Biochemist: What surface does the binder cover on this NYN domain-containing protein from Streptomyces? Here are the sequences, though the target's may represent just one domain.

Target: MSMYFDIGDETLWNPSNGAGRLFLRQVEVFEAELELASGIGQGRHWGDPDTLEVDPALYAEFVRGLVAWHCRAGHSVILALSEGFVATALALARRAGIEVEMPGPESGPESGHACVGVRRDVQVPGNPRTTSAAVVTALDTRAREMDRWMAR

Starting binder: GSSSDDSDDDLIDELLEKMAKLIAKNDEDALEDFLDEVADDEELAEPFEEVMEAFGPAFEEYWQEFLERRRRG

The predicted pose of the binder on its target:
Amino acid sequence: MSMYFDIGDETLWNPSNGAGRLFLRQVEVFEAELELASGIGQGRHWGDPDTLEVDPALYAEFVRGLVAWHCRAGHSVILALSEGFVATALALARRAGIEVEMPGPESGPESGHACVGVRRDVQVPGNPRTTSAAVVTALDTRAREMDRWMAR
Amino acid sequence: GSSSDDSDDDLIDELLEKMAKLIAKNDEDALEDFLDEVADDEELAEPFEEVMEAFGPAFEEYWQEFLERRRRG
Repeated sequence: MSMYFDIGDETLWNPSNGAGRLFLRQVEVFEAELELASGIGQGRHWGDPDTLEVDPALYAEFVRGLVAWHCRAGHSVILALSEGFVATALALARRAGIEVEMPGPESGPESGHACVGVRRDVQVPGNPRTTSAAVVTALDTRAREMDRWMAR
Repeated sequence: GSSSDDSDDDLIDELLEKMAKLIAKNDEDALEDFLDEVADDEELAEPFEEVMEAFGPAFEEYWQEFLERRRRG
């Protein structure tokens, strides 16, 4: 048996029930931790419990929050263990036509702690020296890989 | 059902939820404690392989390094 992640008449992802269920479990955990609704699972529109509708406005906000959270994660174990999930969520968003602005390496105000104050070590919780640059690149690469493997 | 697959599904769910919560909370110490428990429990090895597949190949590399660090101290 399999699940369908749809937007309108288009199926974005058709995983096995196992893969889809594990993905949704992770979505549910992050919805609670980020205090954001994902917009997935509004199946009332279709009436089939194995067919999930993706609300693009809500999902866009969820994925943006998820990517920002991932890029702020300060521990190698957290980055390693969350990358696959975040990359899958990002690939799904890209399939939905959602533009997710990736945090800029060294260019954003928050990532710019090193840019302007390069001679000062302003320590923030998390990942002060290994900035979002490498993490953003790895995430983008992984999302492209996941897109190749995600069934339609 | 009550097949062995159903029993594995419940445990896989529990392991994944525990891991995902620790990851989402950014709680590295608690997460490493959890991974130690998994590494010590033979009954968790098979269900944890399913959880590892959900997190992808980056985790597999980390897991092998984790096990090596654990053995060496």

Structural biologist: The 73-residue helical minibinder covers a mostly helical surface. One target stretch carries L22, R25, Q26, V29, F30 and E33, and another carries W69, H75, V77, A80 and L81. All the structures and changes in binding here come from computation, with none measured.

Biochemist: The first step is A58V, in binder helix 4, where alanine grazes target A80 and E83. Does it hurt binding?

Structural biologist: No, predicted binding is essentially unchanged. Valine only brushes target A80 and R142, so its extra carbons probably find little to pack against. Alanine stays.

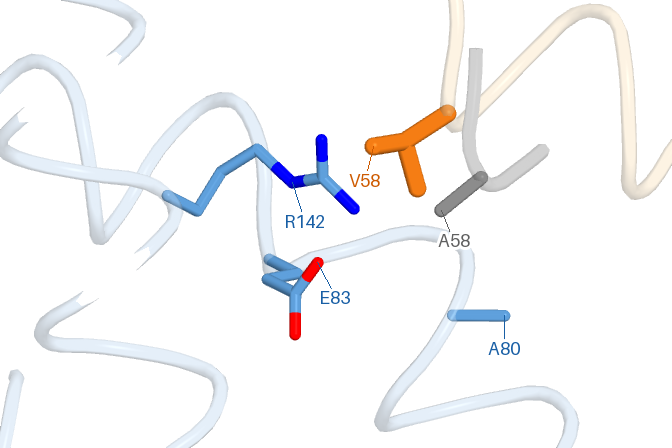
A58V near target A80, E83 and R142, with the old side chain gray, the new one orange and target residues blue. Dashes in these pictures mark polar contacts in a single prediction; the discussion ignores those that don't recur across predictions.

Biochemist: Next is L16A+L22Y+Y62R. Binder L16 lies against target L22, R25 and Q26, binder L22 has no stable partner, and Y62 covers target V77 and A80. Is this variant a poorer binder than the best design so far?

Structural biologist: Yes, it is predicted to be poorer, with no reliable placement on the target. Shrinking a leucine and putting charge against a nonpolar patch could both cost packing, but their effects cannot be separated. We keep none of the three.

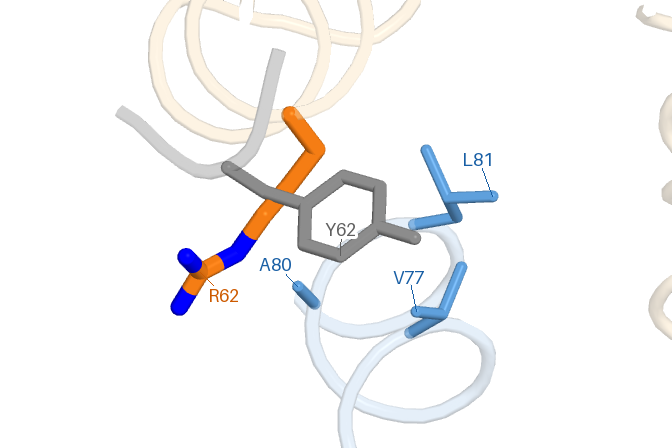
Y62R beside target V77, A80 and L81.

Biochemist: A20 and K21, in binder helix 1, both rest on target V29. Does binding get worse or better with A20N+K21E?

Structural biologist: Worse, the predictions suggest, and the binding position becomes uncertain. An amide and a carboxylate may be poor neighbors for valine, though either could be responsible. The pair is dropped.

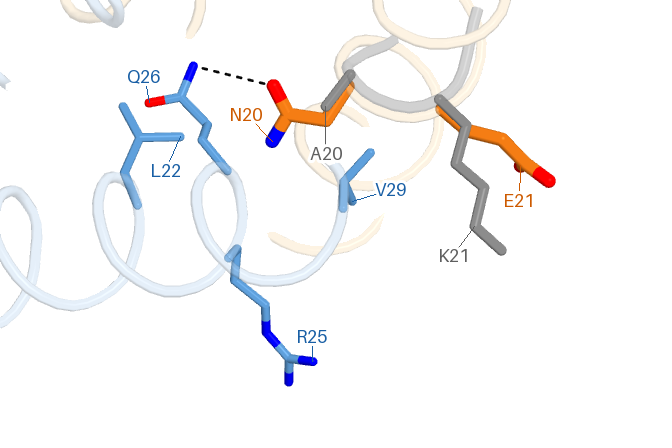
A20N+K21E near target L22, R25, Q26 and V29.

Biochemist: Binder A24 sits against target F30 and E33, with a backbone hydrogen bond to target W69. I claim A24Y leaves binding about equal. True or false?

Structural biologist: False; the variant is predicted to bind far worse and has no dependable pose. The helix probably approaches too closely here to leave room for a ring, so alanine remains.

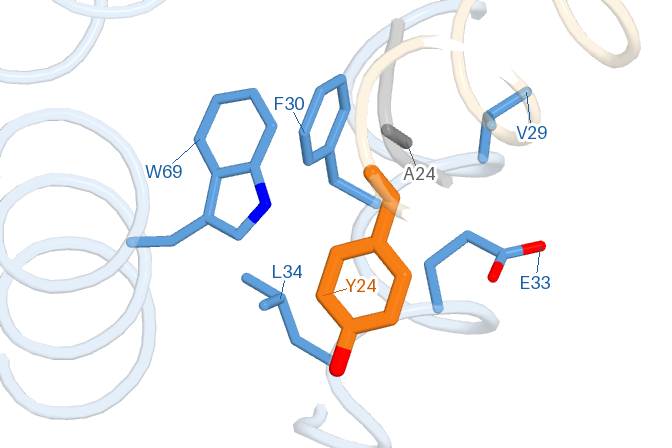
A24Y among target V29, F30, E33 and W69.

Biochemist: E32, in binder helix 2, has no steady contact with the target. So if I introduce E32L, does binding go down?

Structural biologist: No, predicted binding goes up. Leucine reaches target V77, and binder N26 gains a hydrogen bond to the backbone of target A73. Replacing a charge with hydrocarbon plausibly extends the nonpolar interface. This becomes the best design so far.

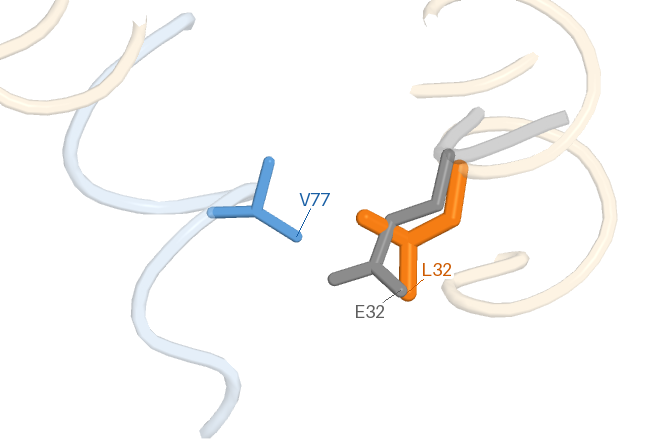
E32L beside target V77.

Biochemist: Binder L22 now just brushes target I78, while A58 grazes target A80 and E83. Does L22M+A58S hurt binding?

Structural biologist: No, it is predicted to help, and both carry forward. Methionine still only skims I78, while serine packs against target A80 and E83 and hydrogen-bonds to target E83 and R142. Its hydroxyl may suit those charged neighbors, but the gain belongs to the pair.

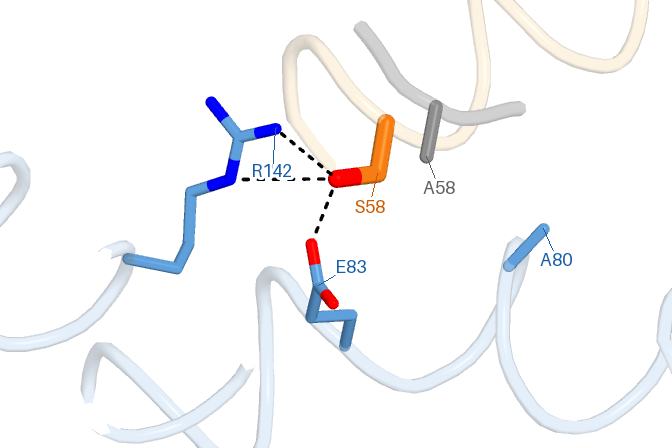
A58S with target A80, E83 and R142.

Biochemist: S58Q replaces that serine, with its packing and hydrogen bonds. Is it a poorer binder than the best design so far?

Structural biologist: No, an equivalent one by prediction, so serine stays. Glutamine loses the hydrogen bonds and only grazes target A80 and E83, while binder P57 settles against target R142. Either that compensates or the bonds contribute little.

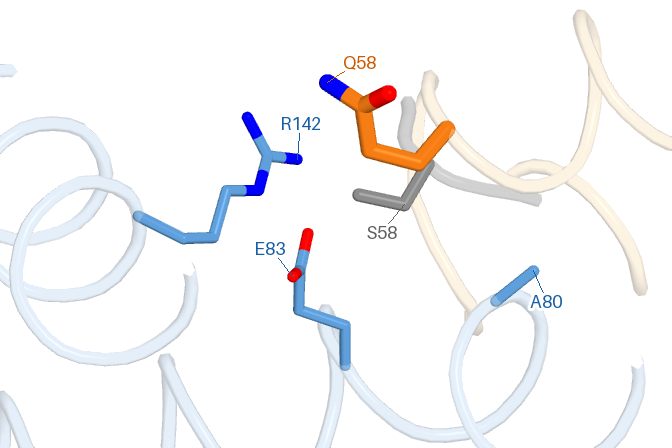
S58Q near target A80, E83 and R142.

Biochemist: E28, in binder helix 2, packs against target H75 and hydrogen-bonds to it. Is binding worse or better with E28Y?

Structural biologist: Most likely worse, by the predictions. Tyrosine contacts target H75 and V77 but lacks that bond. Binder N26 also loses target A73, and binder L32 loses V77, suggesting that the ring disturbs its neighbors. We retain glutamate.

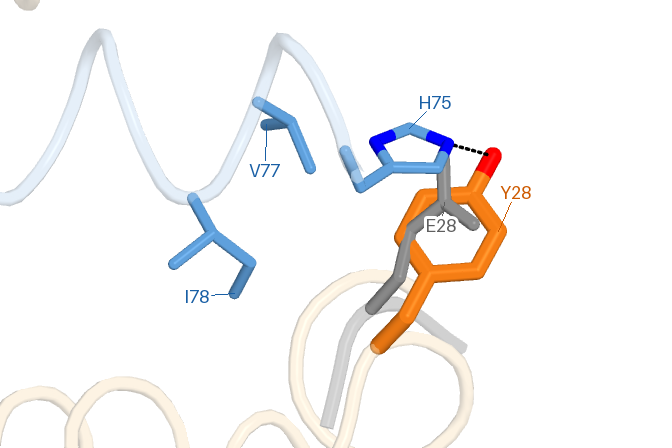
E28Y beside target H75, V77 and I78.

Biochemist: Now K21V+S58E+E61Q. Binder K21 touches target V29, S58 bonds to target E83 and R142, and E61 has no regular partner. My claim is that binding stays about equal. True or false?

Structural biologist: False; modelled binding is worse, and the set is discarded. Valine keeps the V29 contact and glutamine stays unengaged. Binder E58 forms a salt bridge with R142 but loses target A80 and E83. Repulsion from E83 might offset the bridge, although no substitution is isolated.

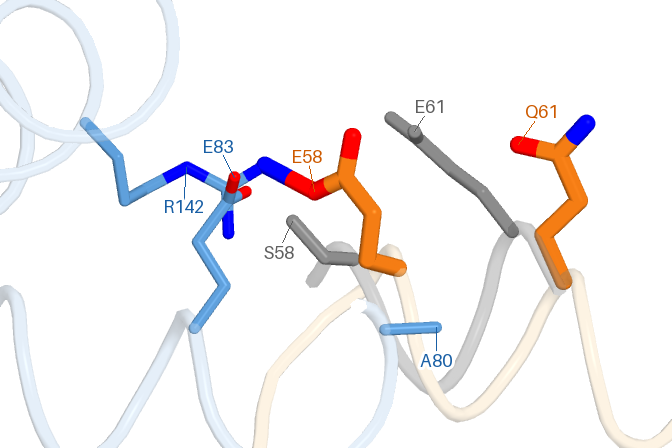
S58E+E61Q near target A80, E83 and R142.

Biochemist: I23, in binder helix 1, packs against target W69 and L81. If I introduce I23T, does binding drop?

Structural biologist: No, predicted binding rises by a large margin, making this the best design so far. Threonine contacts target W69 and I78. Binder E28, P57 and Y62 gain target I78, R142 and S76 respectively, while N26 loses target A73 and Y62 loses target L81. The smaller side chain may let the helices settle more comfortably; no hydrogen bond from its hydroxyl is seen.

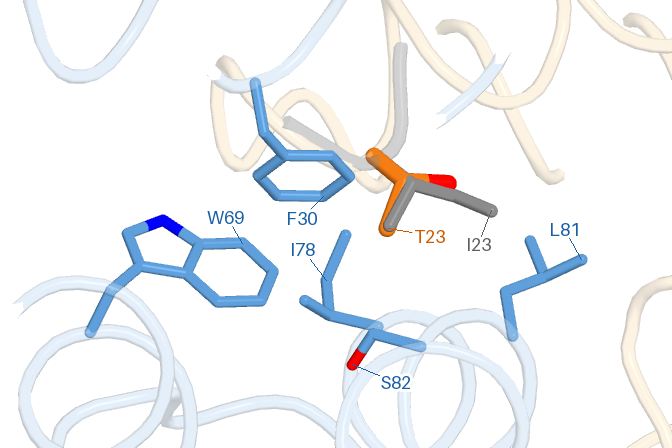
I23T among target F30, W69, I78, L81 and S82.

Biochemist: Binder K25 packs against target E33 and forms a salt bridge with it. Does K25R hurt binding?

Structural biologist: No, computed binding is essentially the same. Arginine preserves both interactions, so either positive side chain seems adequate. Lysine remains.

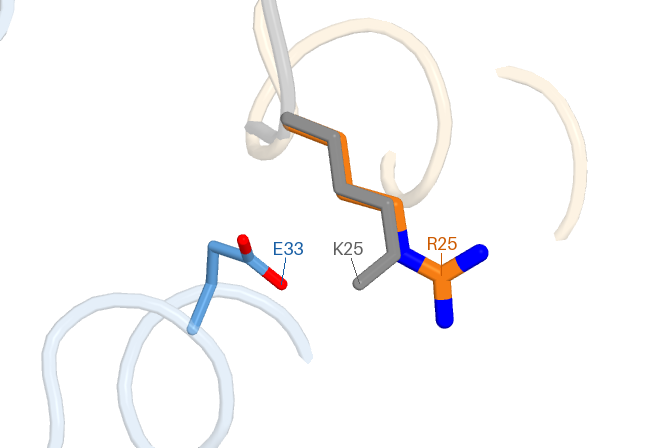
K25R beside target E33.

Biochemist: D9, in binder helix 1, touches target R21 through packing and a salt bridge. Is D9E a poorer binder?

Structural biologist: No, the two are predicted to be equivalent, and aspartate stays. Glutamate makes only glancing contact with R21, suggesting that this bridge is dispensable.

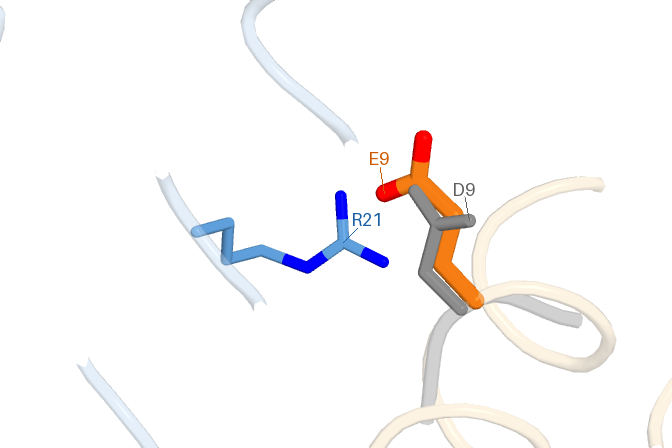
D9E near target R21.

Biochemist: Binder E17 lies against target R25, E50 brushes target L22, and Y62 covers target S76, V77 and A80. Is binding worse or better with E17D+E50N+Y62W?

Structural biologist: Worse, according to the predictions, so none is kept. Aspartate forms a salt bridge with R25, asparagine has no lasting contact, and tryptophan keeps tyrosine's partners while hydrogen-bonding to S76. However, binder I12 and S58 lose packing against target L22 and E83, and binder F59 loses a backbone hydrogen bond with A80. The larger ring might displace helix 4, but the cause is unresolved.

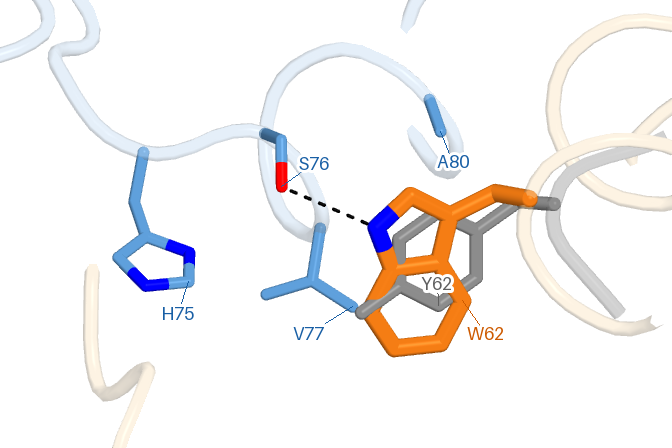
Y62W beside target H75, S76, V77 and A80.

Biochemist: Take A20L+K21Y+N26G. Binder A20 and K21 rest on target V29, and N26, in a loop, skims target W69, A73 and I78. I claim binding is about equal. True or false?

Structural biologist: False; the variant is predicted to bind better, and all three carry forward. Leucine packs along target R25 and Q26, tyrosine covers V29, and glycine brushes I78. Binder T23 gains target L81, although binder I12 and L16 lose target L22, and binder D13 loses its salt bridge to target R21. Broader nonpolar coverage and a more flexible loop could both contribute.

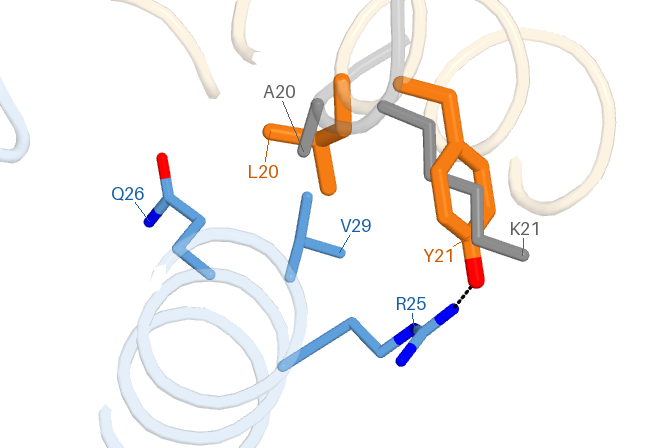
A20L+K21Y against target R25, Q26 and V29.

Biochemist: A54, in binder helix 3, grazes target L22, S58 hydrogen-bonds to target E83, and F66 has no steady partner. With A54V+S58A+F66M, does binding go down?

Structural biologist: Yes, predicted binding drops, and we leave these out. Valine packs against L22, alanine trades the hydrogen bond for contact with target A80, and methionine stays unengaged. Losing the hydroxyl might matter, but glutamine was tolerated there without that bond, so the other substitutions may be involved.

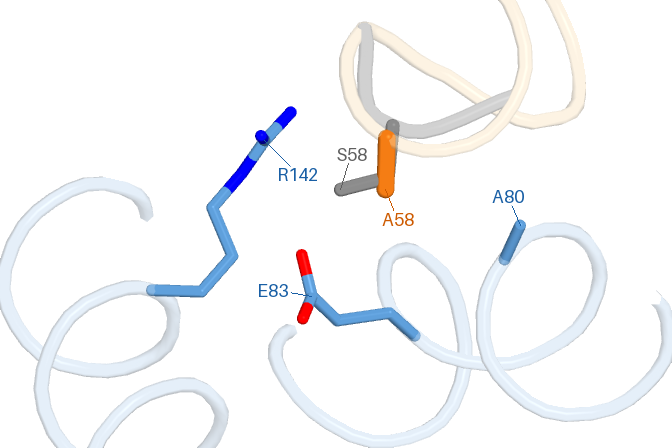
S58A near target A80, E83 and R142.

Biochemist: Binder E17 now has both packing and a salt bridge with target R25. Does E17T hurt binding?

Structural biologist: No, binding is expected to be essentially unchanged. Threonine hydrogen-bonds to R25, so a neutral polar partner apparently suffices. Glutamate stays.

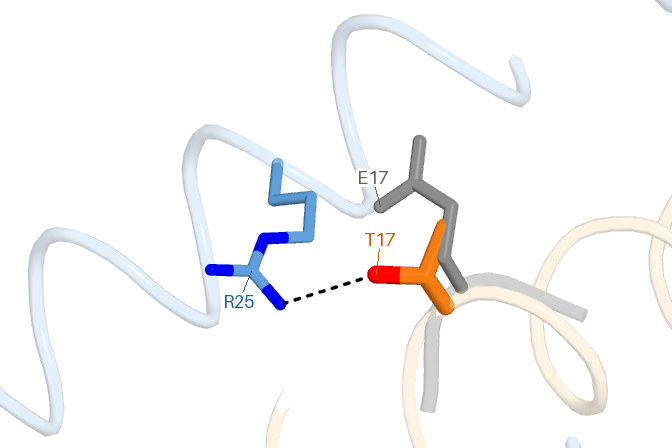
E17T beside target R25.

Biochemist: F48, in binder helix 3, makes no sustained target contact. Is F48M a poorer binder than the best design so far?

Structural biologist: No, it is modelled as equivalent. Methionine makes none either, consistent with a conservative swap away from the interface. We keep phenylalanine.

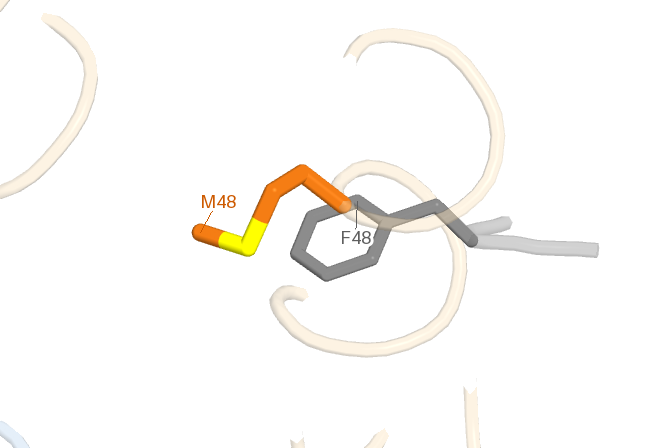
F48M, with no target residue close enough to draw.

Biochemist: Binder T23 rests on target L81, while E28 packs against target H75 and I78 and hydrogen-bonds to H75. Is binding worse or better with T23I+E28I?

Structural biologist: Far worse in the predictions, so both are discarded. The isoleucines keep those packing partners, but binder I28 lacks the H75 bond and makes a backbone hydrogen bond with target V116. The binder shifts: its L16 and A54 gain target L22, and its A24 bonds to target W69, while its F59 and Y62 lose target A80, and Y62 also loses target S76. The earlier single substitutions at 23 and 28 suggest that both changes could contribute.

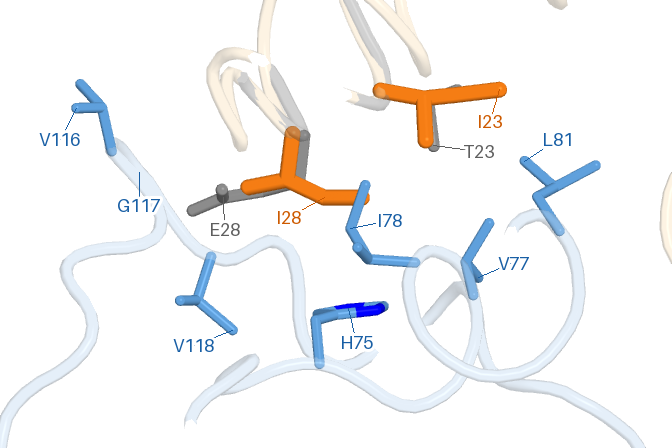
T23I+E28I near target H75, V77, I78, L81 and V116, with the old binder laid onto the new pose.

Biochemist: Binder T23 and F55, the latter in helix 3, both touch target L81. I claim T23F+F55Y leaves binding about equal. True or false?

Structural biologist: False; predicted binding is far worse, and no trustworthy pose emerges. Phenylalanine probably crowds a site where threonine already outperforms isoleucine, although tyrosine's hydroxyl could also be unwelcome near L81. Neither is kept.

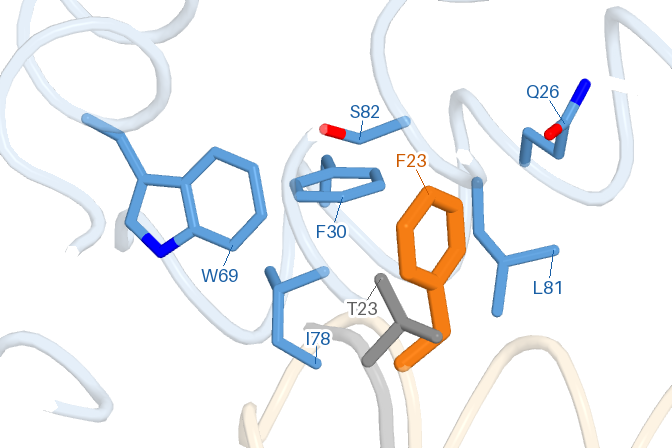
T23F among target F30, W69, I78, L81 and S82.

Biochemist: Which design is best overall?

Structural biologist: The one carrying A20L+K21Y+L22M+I23T+N26G+E32L+A58S. It is predicted to bind far better than the start, with a confidently modelled interface.

Final binder: GSSSDDSDDDLIDELLEKMLYMTAKGDEDALLDFLDEVADDEELAEPFEEVMEAFGPSFEEYWQEFLERRRRG

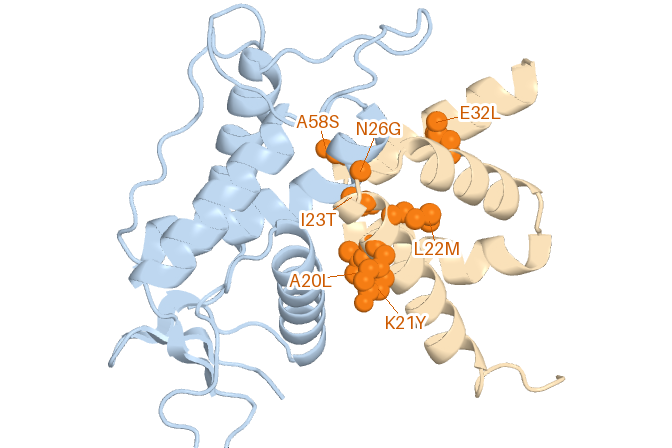
The whole final complex, with the target pale blue, the binder pale orange and side chains that differ from the start as orange spheres.

Biochemist: So what does this target want from a binder?

Structural biologist: The predictions favor a nonpolar center, with binder M19, L31, F55, F59 and Y62 covering target V77, A80 and L81, though none of these is varied alone. They favor small side chains nearby: threonine at binder 23 against target L81, and alanine at 24 against target F30 and E33. Leucine at binder 32 helps, although its contact with V77 is not a steady part of the final interface. Binder L20 and Y21, covering target R25, Q26 and V29, are supported only together with G26.

Around that center, the predictions favor glutamate at binder 28 for target H75. Lysine or arginine serves at 25 for target E33, glutamate or threonine at 17 for target R25, and serine or glutamine at 58 near target E83. Binder D29 also pairs with target R120, but is untested. The main things to avoid are extra bulk at binder 23 and 24, replacing E28 with a large hydrophobic residue, and assuming that an added salt bridge or hydrogen bond improves predicted binding when packing is lost around it.